# Nanobody design against a Bacillus EthD family reductase

The target was an EthD family reductase from Bacillus sp. EB106-08-02-XG196, possibly a single domain of it. Its site combined strands, helices and loops, with hydrophobic side chains alongside histidines and lysines.

Target sequence: MAKMVIMYEEPTDKEKFDQHYFDVHVPLGRKIPNIIKDSVHRVVDSQNTNLNFYLMTILEFENMEKLQEAFANPKQNK

Starting nanobody (VHH): QVQLQESGGGLVQPGGSLRLSCAASGTLVGNTDMGWYRQAPGKERELVASILIYGVTDYAESVEGRFTISRDNVKNTLYLQMNSLKPEDTAMYYCRDYFKDSWGQGTQVTVSS

Co-folded model of the target and the binder:
């Protein structure tokens, strides 16, 4: 089992971010192959950093090989 | 503060090519979802191409196969390669950072014989 974690910084406008994220980002993210599960988590607090995180996404893959295949660029594999 | 500056627009004949650049500061083009929009006079601003933080891209049907969105994380710049240009592509082109809800001021593309 392999997981990819993506941290999103606090947006300028949370409502517009959420609209884009769920209406555009999530549907397009389904083009990523090999995802077994995905989850979205609201970040409650960030400490010991000058970065303010807002959202965390976890993408689960069967193994590291499947994760690496998902992000390989087919047009550049030559 | 996020700043986006487009460049590379101009006058080109039908069938020609242009490459638009969007230089960014106050944000990293690889750490956000970005897009190119266009607006012709009297029309609504429309999405042309987008690139997600993962690198996944999507295109409006009217430009698919002719335009390519890309980014250079070292130069912190978003690109739009526009090939086989048509008069219908004439518009002001804007780049956008979706997460910061920021827009550039635009670069004009005019396709005319």
């Amino acid at each position: 089992m392999a997981k990819m974690v993506i941290m999103y910084e606090e947006p300028t406008d949370k409502e517009k971010f959420d609209q884009h994220y769920f209406d555009v980002h999530v549907p397009l993210g389904r083009k990523i192959p090999n995802i077994i599960k995905d989850s979205v988590h609201r970040v409650v607090d960030s400490q010991n950093t000058n970065l303010n995180f807002y959202l965390m996404t976890i993408l689960e893959f069967e193994n590291m090989e499947k994760l690496q295949e998902a992000f390989a660029n087919p047009k550049q594999n030559k | 503060q996020v700043q986006l500056q487009e460049s590379g627009g101009g006058l080109v004949q039908p069938g020609g090519s242009l490459r638009l650049s969007c230089a960014a500061s106050g944000t990293l083009v690889g750490n956000t979802d970005m897009g190119w929009y266009r607006q012709a006079p009297g029309k609504e601003r429309e999405l042309v191409a987008s690139i997600l933080i993962y690198g996944v891209t999507d295109y409006a049907e009217s430009v698919e196969g002719r335009f390519t969105i890309s980014r250079d994380n070292v130069k912190n710049t978003l690109y739009l390669q526009m090939n086989s240009l048509k008069p219908e592509d004439t518009a002001m082109y804007y780049c956008r950072d979706y997460f910061k809800d920021s827009w550039g001021q635009g670069t004009q593309v005019t396709v005319s014989s």

All structures and binding outcomes were computed, and none was measured. Residues are numbered sequentially along each chain, without an antibody scheme. Each mutant was built from and compared with the template, the best design up to that point.

## p.Asp33Ser/p.Asp101Tyr

With p.Asp33Ser/p.Asp101Tyr, the predicted result was a large loss of binding. In the template, binder Asp33 in CDR1 hydrogen-bonded to target His20 and His25, while binder Asp101 in CDR3 formed a salt bridge with target Lys16. The mutant could not be placed reliably, perhaps because it lacked these polar anchors.

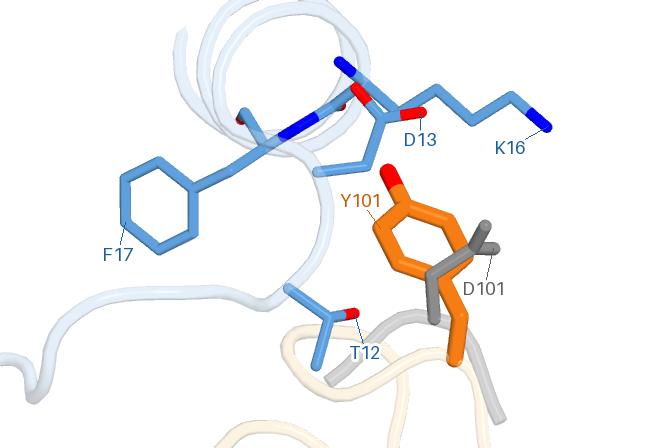
The p.Asp101Tyr change near target Asp13, Lys16 and Phe17, with the old side chain gray, the new one orange and target residues blue. Throughout, dashed lines are the polar contacts of just the one model drawn; only those that persist from model to model count as bonds in the text.

## p.Ile53Leu/p.Phe99Tyr

The computed verdict on p.Ile53Leu/p.Phe99Tyr was neutral, and the template stayed. In CDR2, binder Leu53 still touched target Tyr8 but traded Ile6 for His25. Binder Tyr99 in CDR3 kept the aromatic packing and hydrogen-bonded to target His25, but bonds to target Thr12 disappeared. These exchanges may have cancelled out.

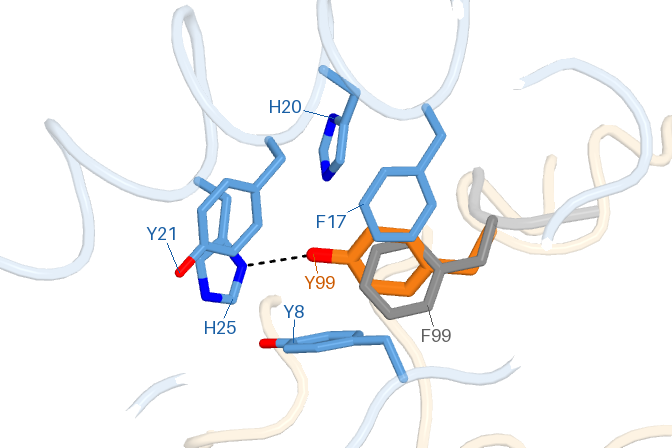
The p.Phe99Tyr change among target Tyr8, Phe17, His20 and His25.

## p.Asp33Leu/p.Phe99Leu

Once p.Asp33Leu/p.Phe99Leu was made, the nanobody was expected to bind far worse. No dependable pose emerged. Leucine could reproduce neither the hydrogen bonds of binder Asp33 nor the aromatic face that binder Phe99 presented to target Tyr8, Phe17 and His20, so either change could have mattered.

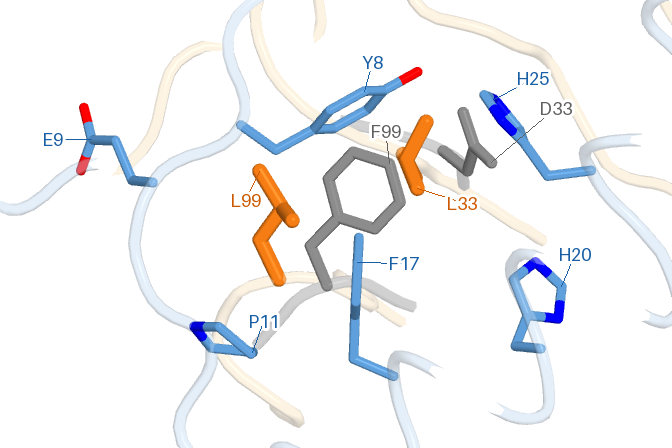
The p.Asp33Leu/p.Phe99Leu changes near target Tyr8, Phe17, His20 and His25.

## p.Val56Trp/p.Thr57Leu

The CDR2 pair p.Val56Trp/p.Thr57Leu was a predicted upgrade to binding and became the template. Binder Val56 had touched target Lys31 and Ile32. Tryptophan also reached target Pro33, Phe71 and Gln76 and hydrogen-bonded to the Leu28 backbone, while binder Leu57 bonded through its backbone to target Gln76. The broad indole probably covered surface that valine left exposed.

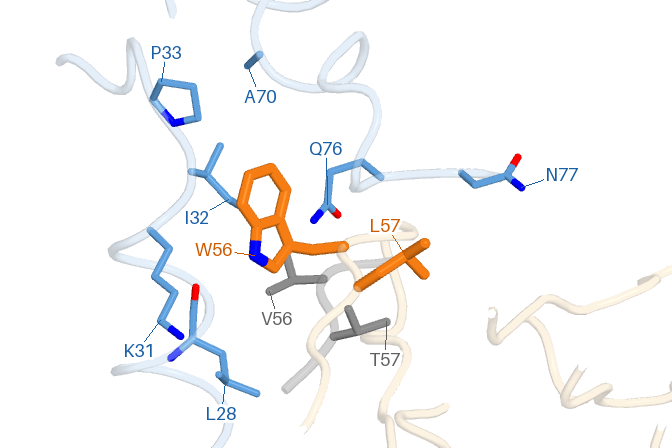
The p.Val56Trp/p.Thr57Leu changes beside target Lys31, Ile32, Pro33 and Gln76.

## p.Ser50Thr/p.Asp101Tyr

In the predictions, p.Ser50Thr/p.Asp101Tyr appeared neutral and was not kept. Binder Thr50 in CDR2 rested against target Leu28, which serine had only grazed. Binder Tyr101 still contacted target Lys16 but gave up the salt bridge, so added packing may have offset lost charge pairing.

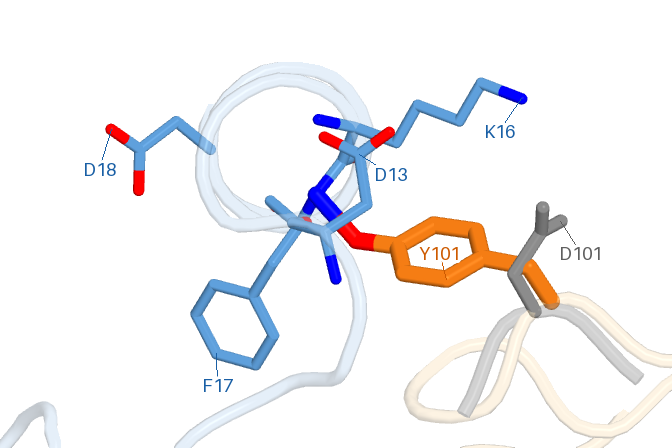
The p.Asp101Tyr change beside target Asp13, Lys16 and Phe17.

## p.Tyr98Gly/p.Asp101Tyr

Taking on p.Tyr98Gly/p.Asp101Tyr improved modelled binding, and both changes entered the template. Binder Gly98 largely abandoned target His20, and binder Tyr101 lay against target Lys16 without a salt bridge. Elsewhere, binder Tyr54, Asp58 and Phe99 gained packing against target Leu59, Lys31 and Tyr21, respectively. Removing a bulky ring may have let CDR3 settle, although glycine was never tested alone.

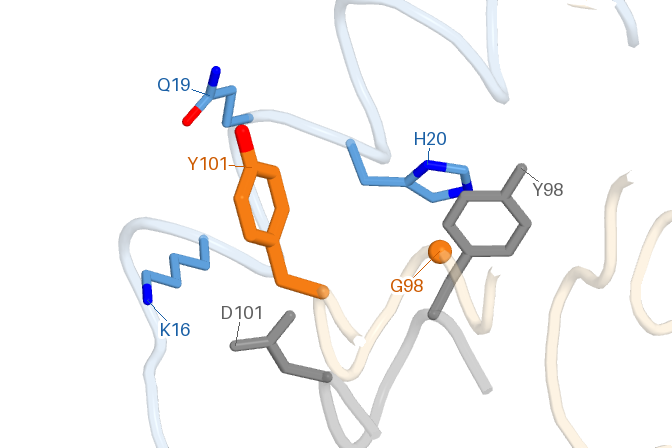
The p.Tyr98Gly/p.Asp101Tyr changes near target Lys16, Gln19 and His20.

## p.Tyr54Phe/p.Trp56Met

For p.Tyr54Phe/p.Trp56Met, the computed verdict was a large loss. Binder Tyr54 had sat among target Met4, Ile6, His25, Ile32, Leu59 and Phe71, next to the patch under binder Trp56. Losing the hydroxyl and indole may have unseated CDR2, but there was no trustworthy pose to confirm this.

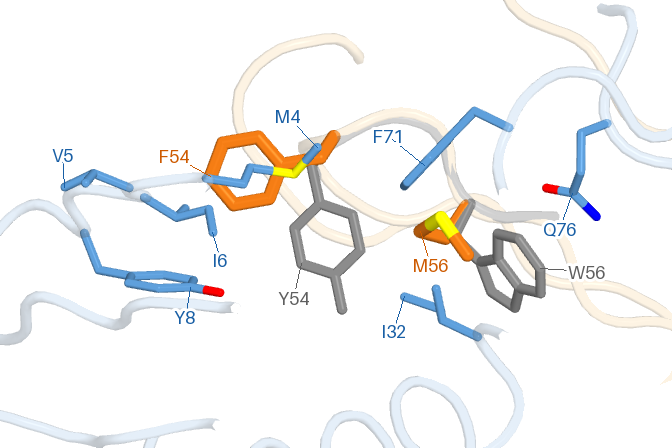
The p.Tyr54Phe/p.Trp56Met mutant laid onto the template's pose, near target Ile6, Ile32 and Phe71.

## p.Trp56Ile/p.Tyr101Asp

With p.Trp56Ile/p.Tyr101Asp, the nanobody was predicted to bind far worse. The smaller binder Ile56 missed target Pro33, Phe71 and Gln76. The pose shifted, and binder Ile53 left target Ile6 and Tyr8. Restoring the salt bridge from binder Asp101 to target Lys16 did not compensate.

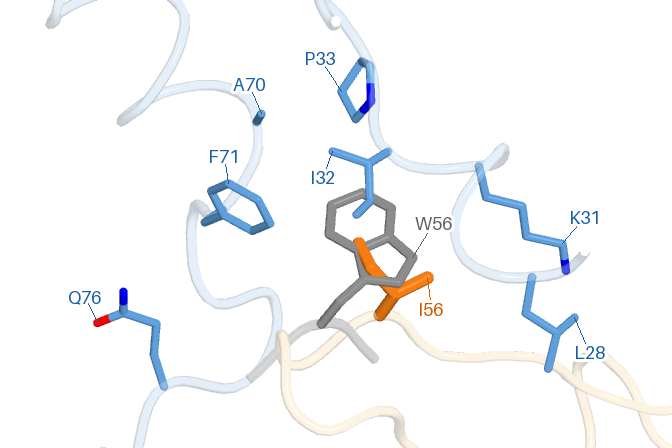
The p.Trp56Ile change facing target Ile32, Pro33, Phe71 and Gln76.

## p.Ser50Thr/p.Tyr54Gln

The pair p.Ser50Thr/p.Tyr54Gln amounted to an upgrade in predicted binding and was carried forward. Binder Thr50 again met target Leu28. Binder Gln54 kept target Met4, Ile6, Ile32 and Phe71 but released His25 and Leu59, and binder Lys100 gained a salt bridge with target Glu9. Slimmer glutamine may have fitted more easily, though neither change was isolated.

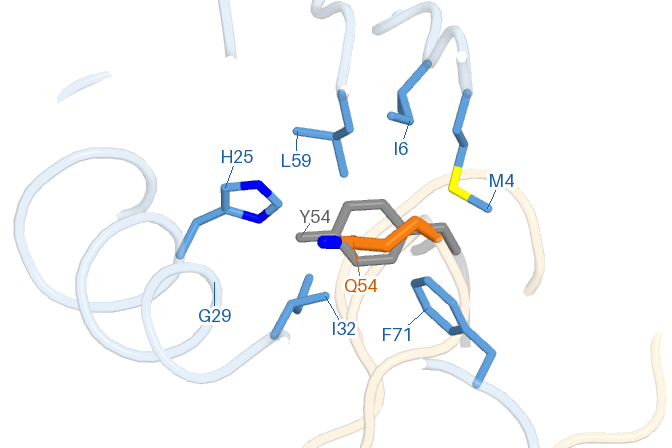
The p.Tyr54Gln change among target Met4, Ile6, Ile32 and Phe71.

## p.Gln54Arg/p.Leu57Val

As modelled, p.Gln54Arg/p.Leu57Val appeared to compromise binding severely. Binder Arg54 hydrogen-bonded to the target Val5 backbone but lost target Ile32, and its charge probably suited these nonpolar surroundings poorly. Binder Val57 no longer held target Pro74 or Gln76.

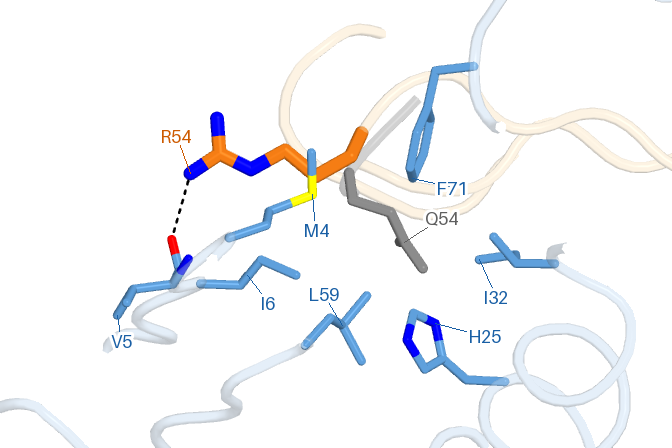
The p.Gln54Arg change near target Met4, Val5, Ile6 and Ile32.

## p.Trp56Gln/p.Gly98Gln

Introducing p.Trp56Gln/p.Gly98Gln resulted in a large predicted loss of binding. Binder Gln56 touched only target Leu28, vacating the patch tryptophan had covered, and the nanobody shifted. Contact between binder Gln98 and target His20 was apparently no substitute.

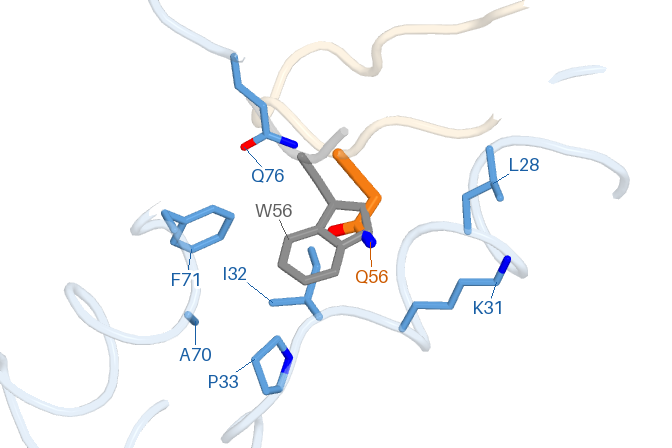
The p.Trp56Gln change beside target Leu28, Ile32, Pro33 and Phe71.

## p.Ile53Gln/p.Tyr101Arg

The verdict on p.Ile53Gln/p.Tyr101Arg was a steep fall in computed binding. Binder Gln53 scarcely reached target Ile6 and Tyr8, suggesting that this strand preferred a hydrophobic partner. Binder Arg101 touched target Lys16 and Gln19, but placed positive charge beside a lysine, another plausible cost.

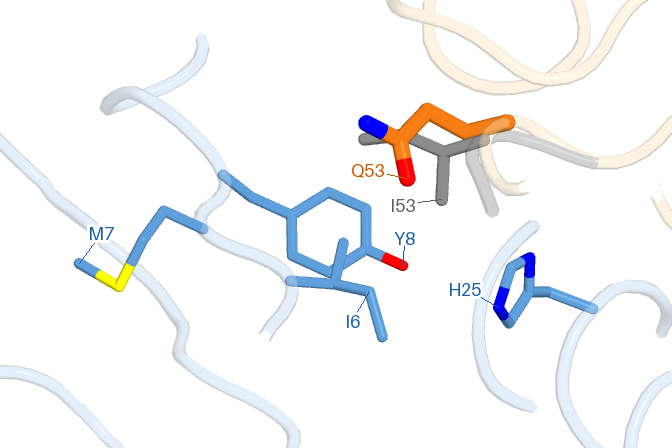
The p.Ile53Gln change opposite target Ile6, Tyr8 and His25.

## p.Ile53Phe/p.Trp56Ile

Given p.Ile53Phe/p.Trp56Ile, the nanobody was expected to bind much more weakly. Binder Phe53 kept the strand contacts and added target His25, but binder Ile56 again missed target Pro33, Phe71 and Gln76. The pose moved, and binder Gln54 left target Met4 and Ile6. Extra bulk at one CDR2 position seemingly could not replace bulk lost at another.

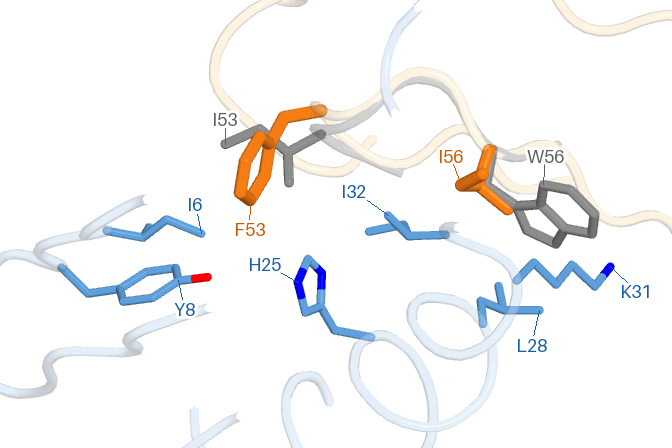
The p.Ile53Phe/p.Trp56Ile changes near target Ile6, Tyr8 and Ile32, with the template laid onto the mutant's pose.

## p.Leu52Asp/p.Phe99Tyr

The pair p.Leu52Asp/p.Phe99Tyr was a major downgrade to predicted binding. Binder Leu52 had packed against target His25 and Leu28, and the mutant found no convincing placement. Because binder Tyr99 had been tolerated in an earlier pair, putting a carboxylate against hydrophobic surface was the likelier cause.

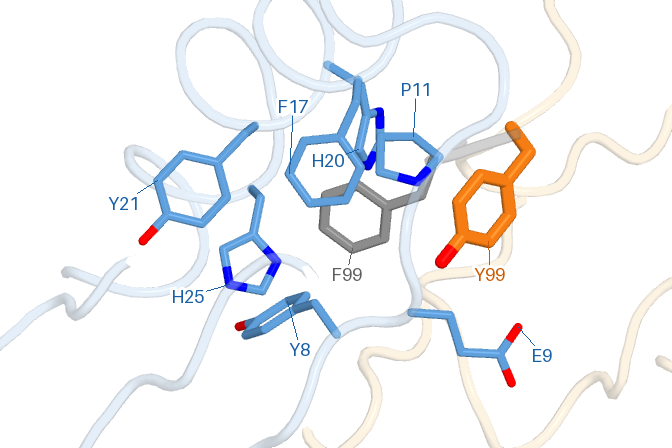
The p.Phe99Tyr change near target Tyr8, Phe17 and His20, with the mutant laid onto the template's pose.

## p.Trp56Ile/p.Leu57Ile

By the predictions, p.Trp56Ile/p.Leu57Ile appeared to weaken binding greatly. Binder Ile56 retained only target Ile32 and Phe71, and binder Ile57 made no lasting contact. The neighbouring beta-branched side chains probably lacked the reach and shape to cover this surface.

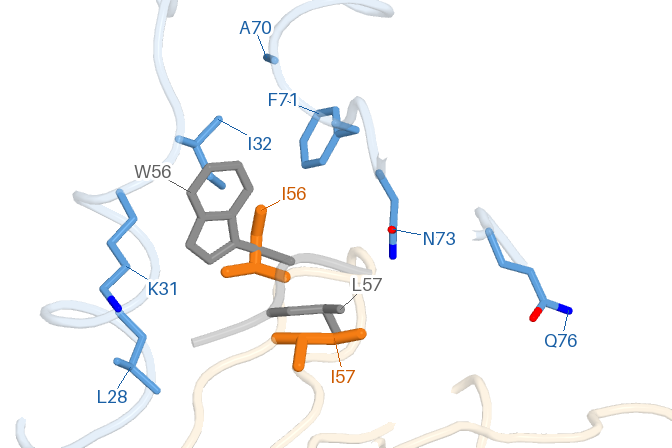
The p.Trp56Ile/p.Leu57Ile changes beside target Ile32, Phe71 and Gln76.

## p.Leu57Asp/p.Gly98Arg

With p.Leu57Asp/p.Gly98Arg, the modelled result was a loss of binding. Binder Asp57 still touched target Pro74 but lost the backbone bond to target Gln76. Binder Arg98 and Tyr101 packed against target His20, while binder Thr50, Gln54 and Phe99 each shed packing, possibly because the loops sat differently.

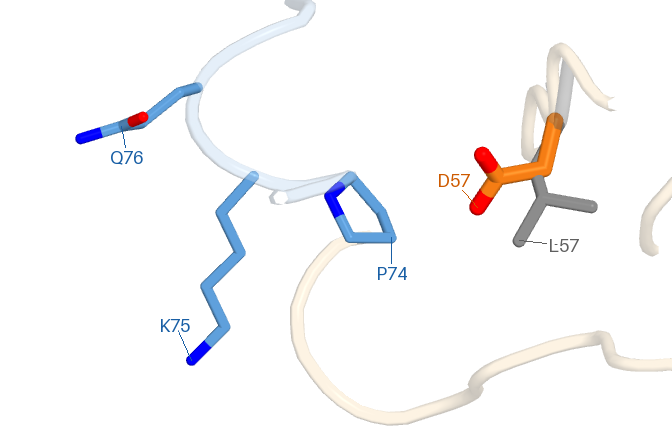
The p.Leu57Asp change near target Pro74, Lys75 and Gln76.

## p.Asp58Leu/p.Arg96Ser

For p.Asp58Leu/p.Arg96Ser, the computed verdict was a loss. Binder Leu58 touched target Leu28 and Lys75 but could not keep the salt bridge to Lys31. Binder Ser96 lost arginine's faint contact with target His20. The bridge from binder Lys100 to target Glu9 also vanished, so weaker charge pairing was a plausible cause.

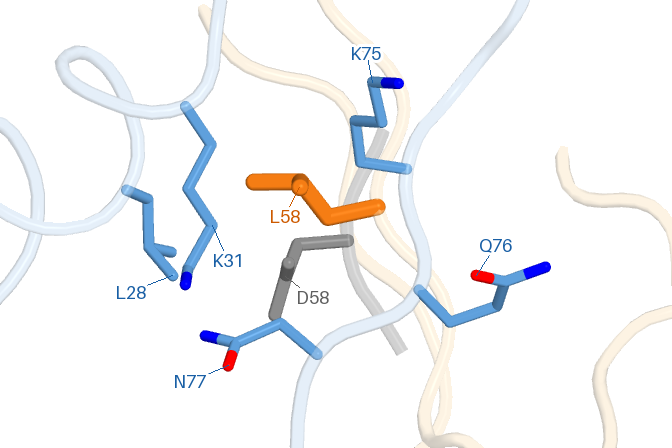
The p.Asp58Leu change beside target Leu28, Lys31 and Lys75.

## The resulting design

The best design carried p.Ser50Thr/p.Tyr54Gln/p.Val56Trp/p.Thr57Leu/p.Tyr98Gly/p.Asp101Tyr. It was predicted to bind far better than the start, with a confidently modelled interface.

Final sequence: QVQLQESGGGLVQPGGSLRLSCAASGTLVGNTDMGWYRQAPGKERELVATILIQGWLDYAESVEGRFTISRDNVKNTLYLQMNSLKPEDTAMYYCRDGFKYSWGQGTQVTVSS

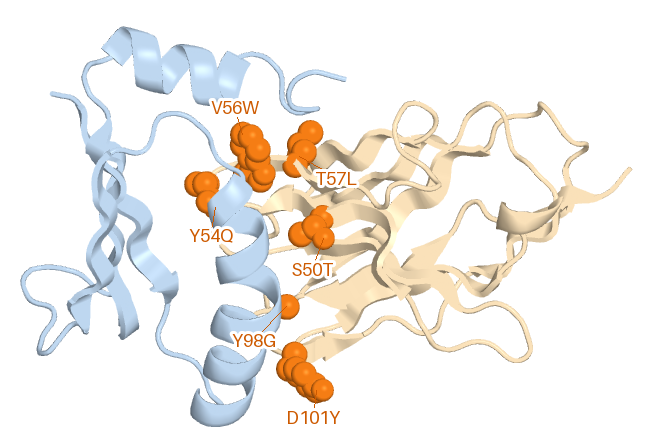
The final complex, with the target pale blue, the binder pale orange and side chains that differ from the start as orange spheres.

## What the target wanted from a binder

The predictions favored broad hydrophobic coverage by CDR2. Binder Trp56 spanned target Ile32, Pro33 and Phe71, and every mutant replacing it fared far worse, though each carried a second change. Binder Leu52, Ile53 and Leu57 supplied aliphatic packing, supported by Thr50 and an uncharged Gln54. In CDR3, the favored arrangement set binder Phe99 among the target's aromatic rings, with a minimal Gly98 and a packing Tyr101 nearby.

The favored polar contacts joined binder Asp33 to target His20 and His25, binder Asp58 to target Lys31, and binder Lys100 to target Glu9. On the evidence of paired changes, the predictions argued against shrinking binder position 56, putting charge at 52 or 54, making 53 polar, replacing Leu57, enlarging Gly98, or removing the acids at 33 and 58.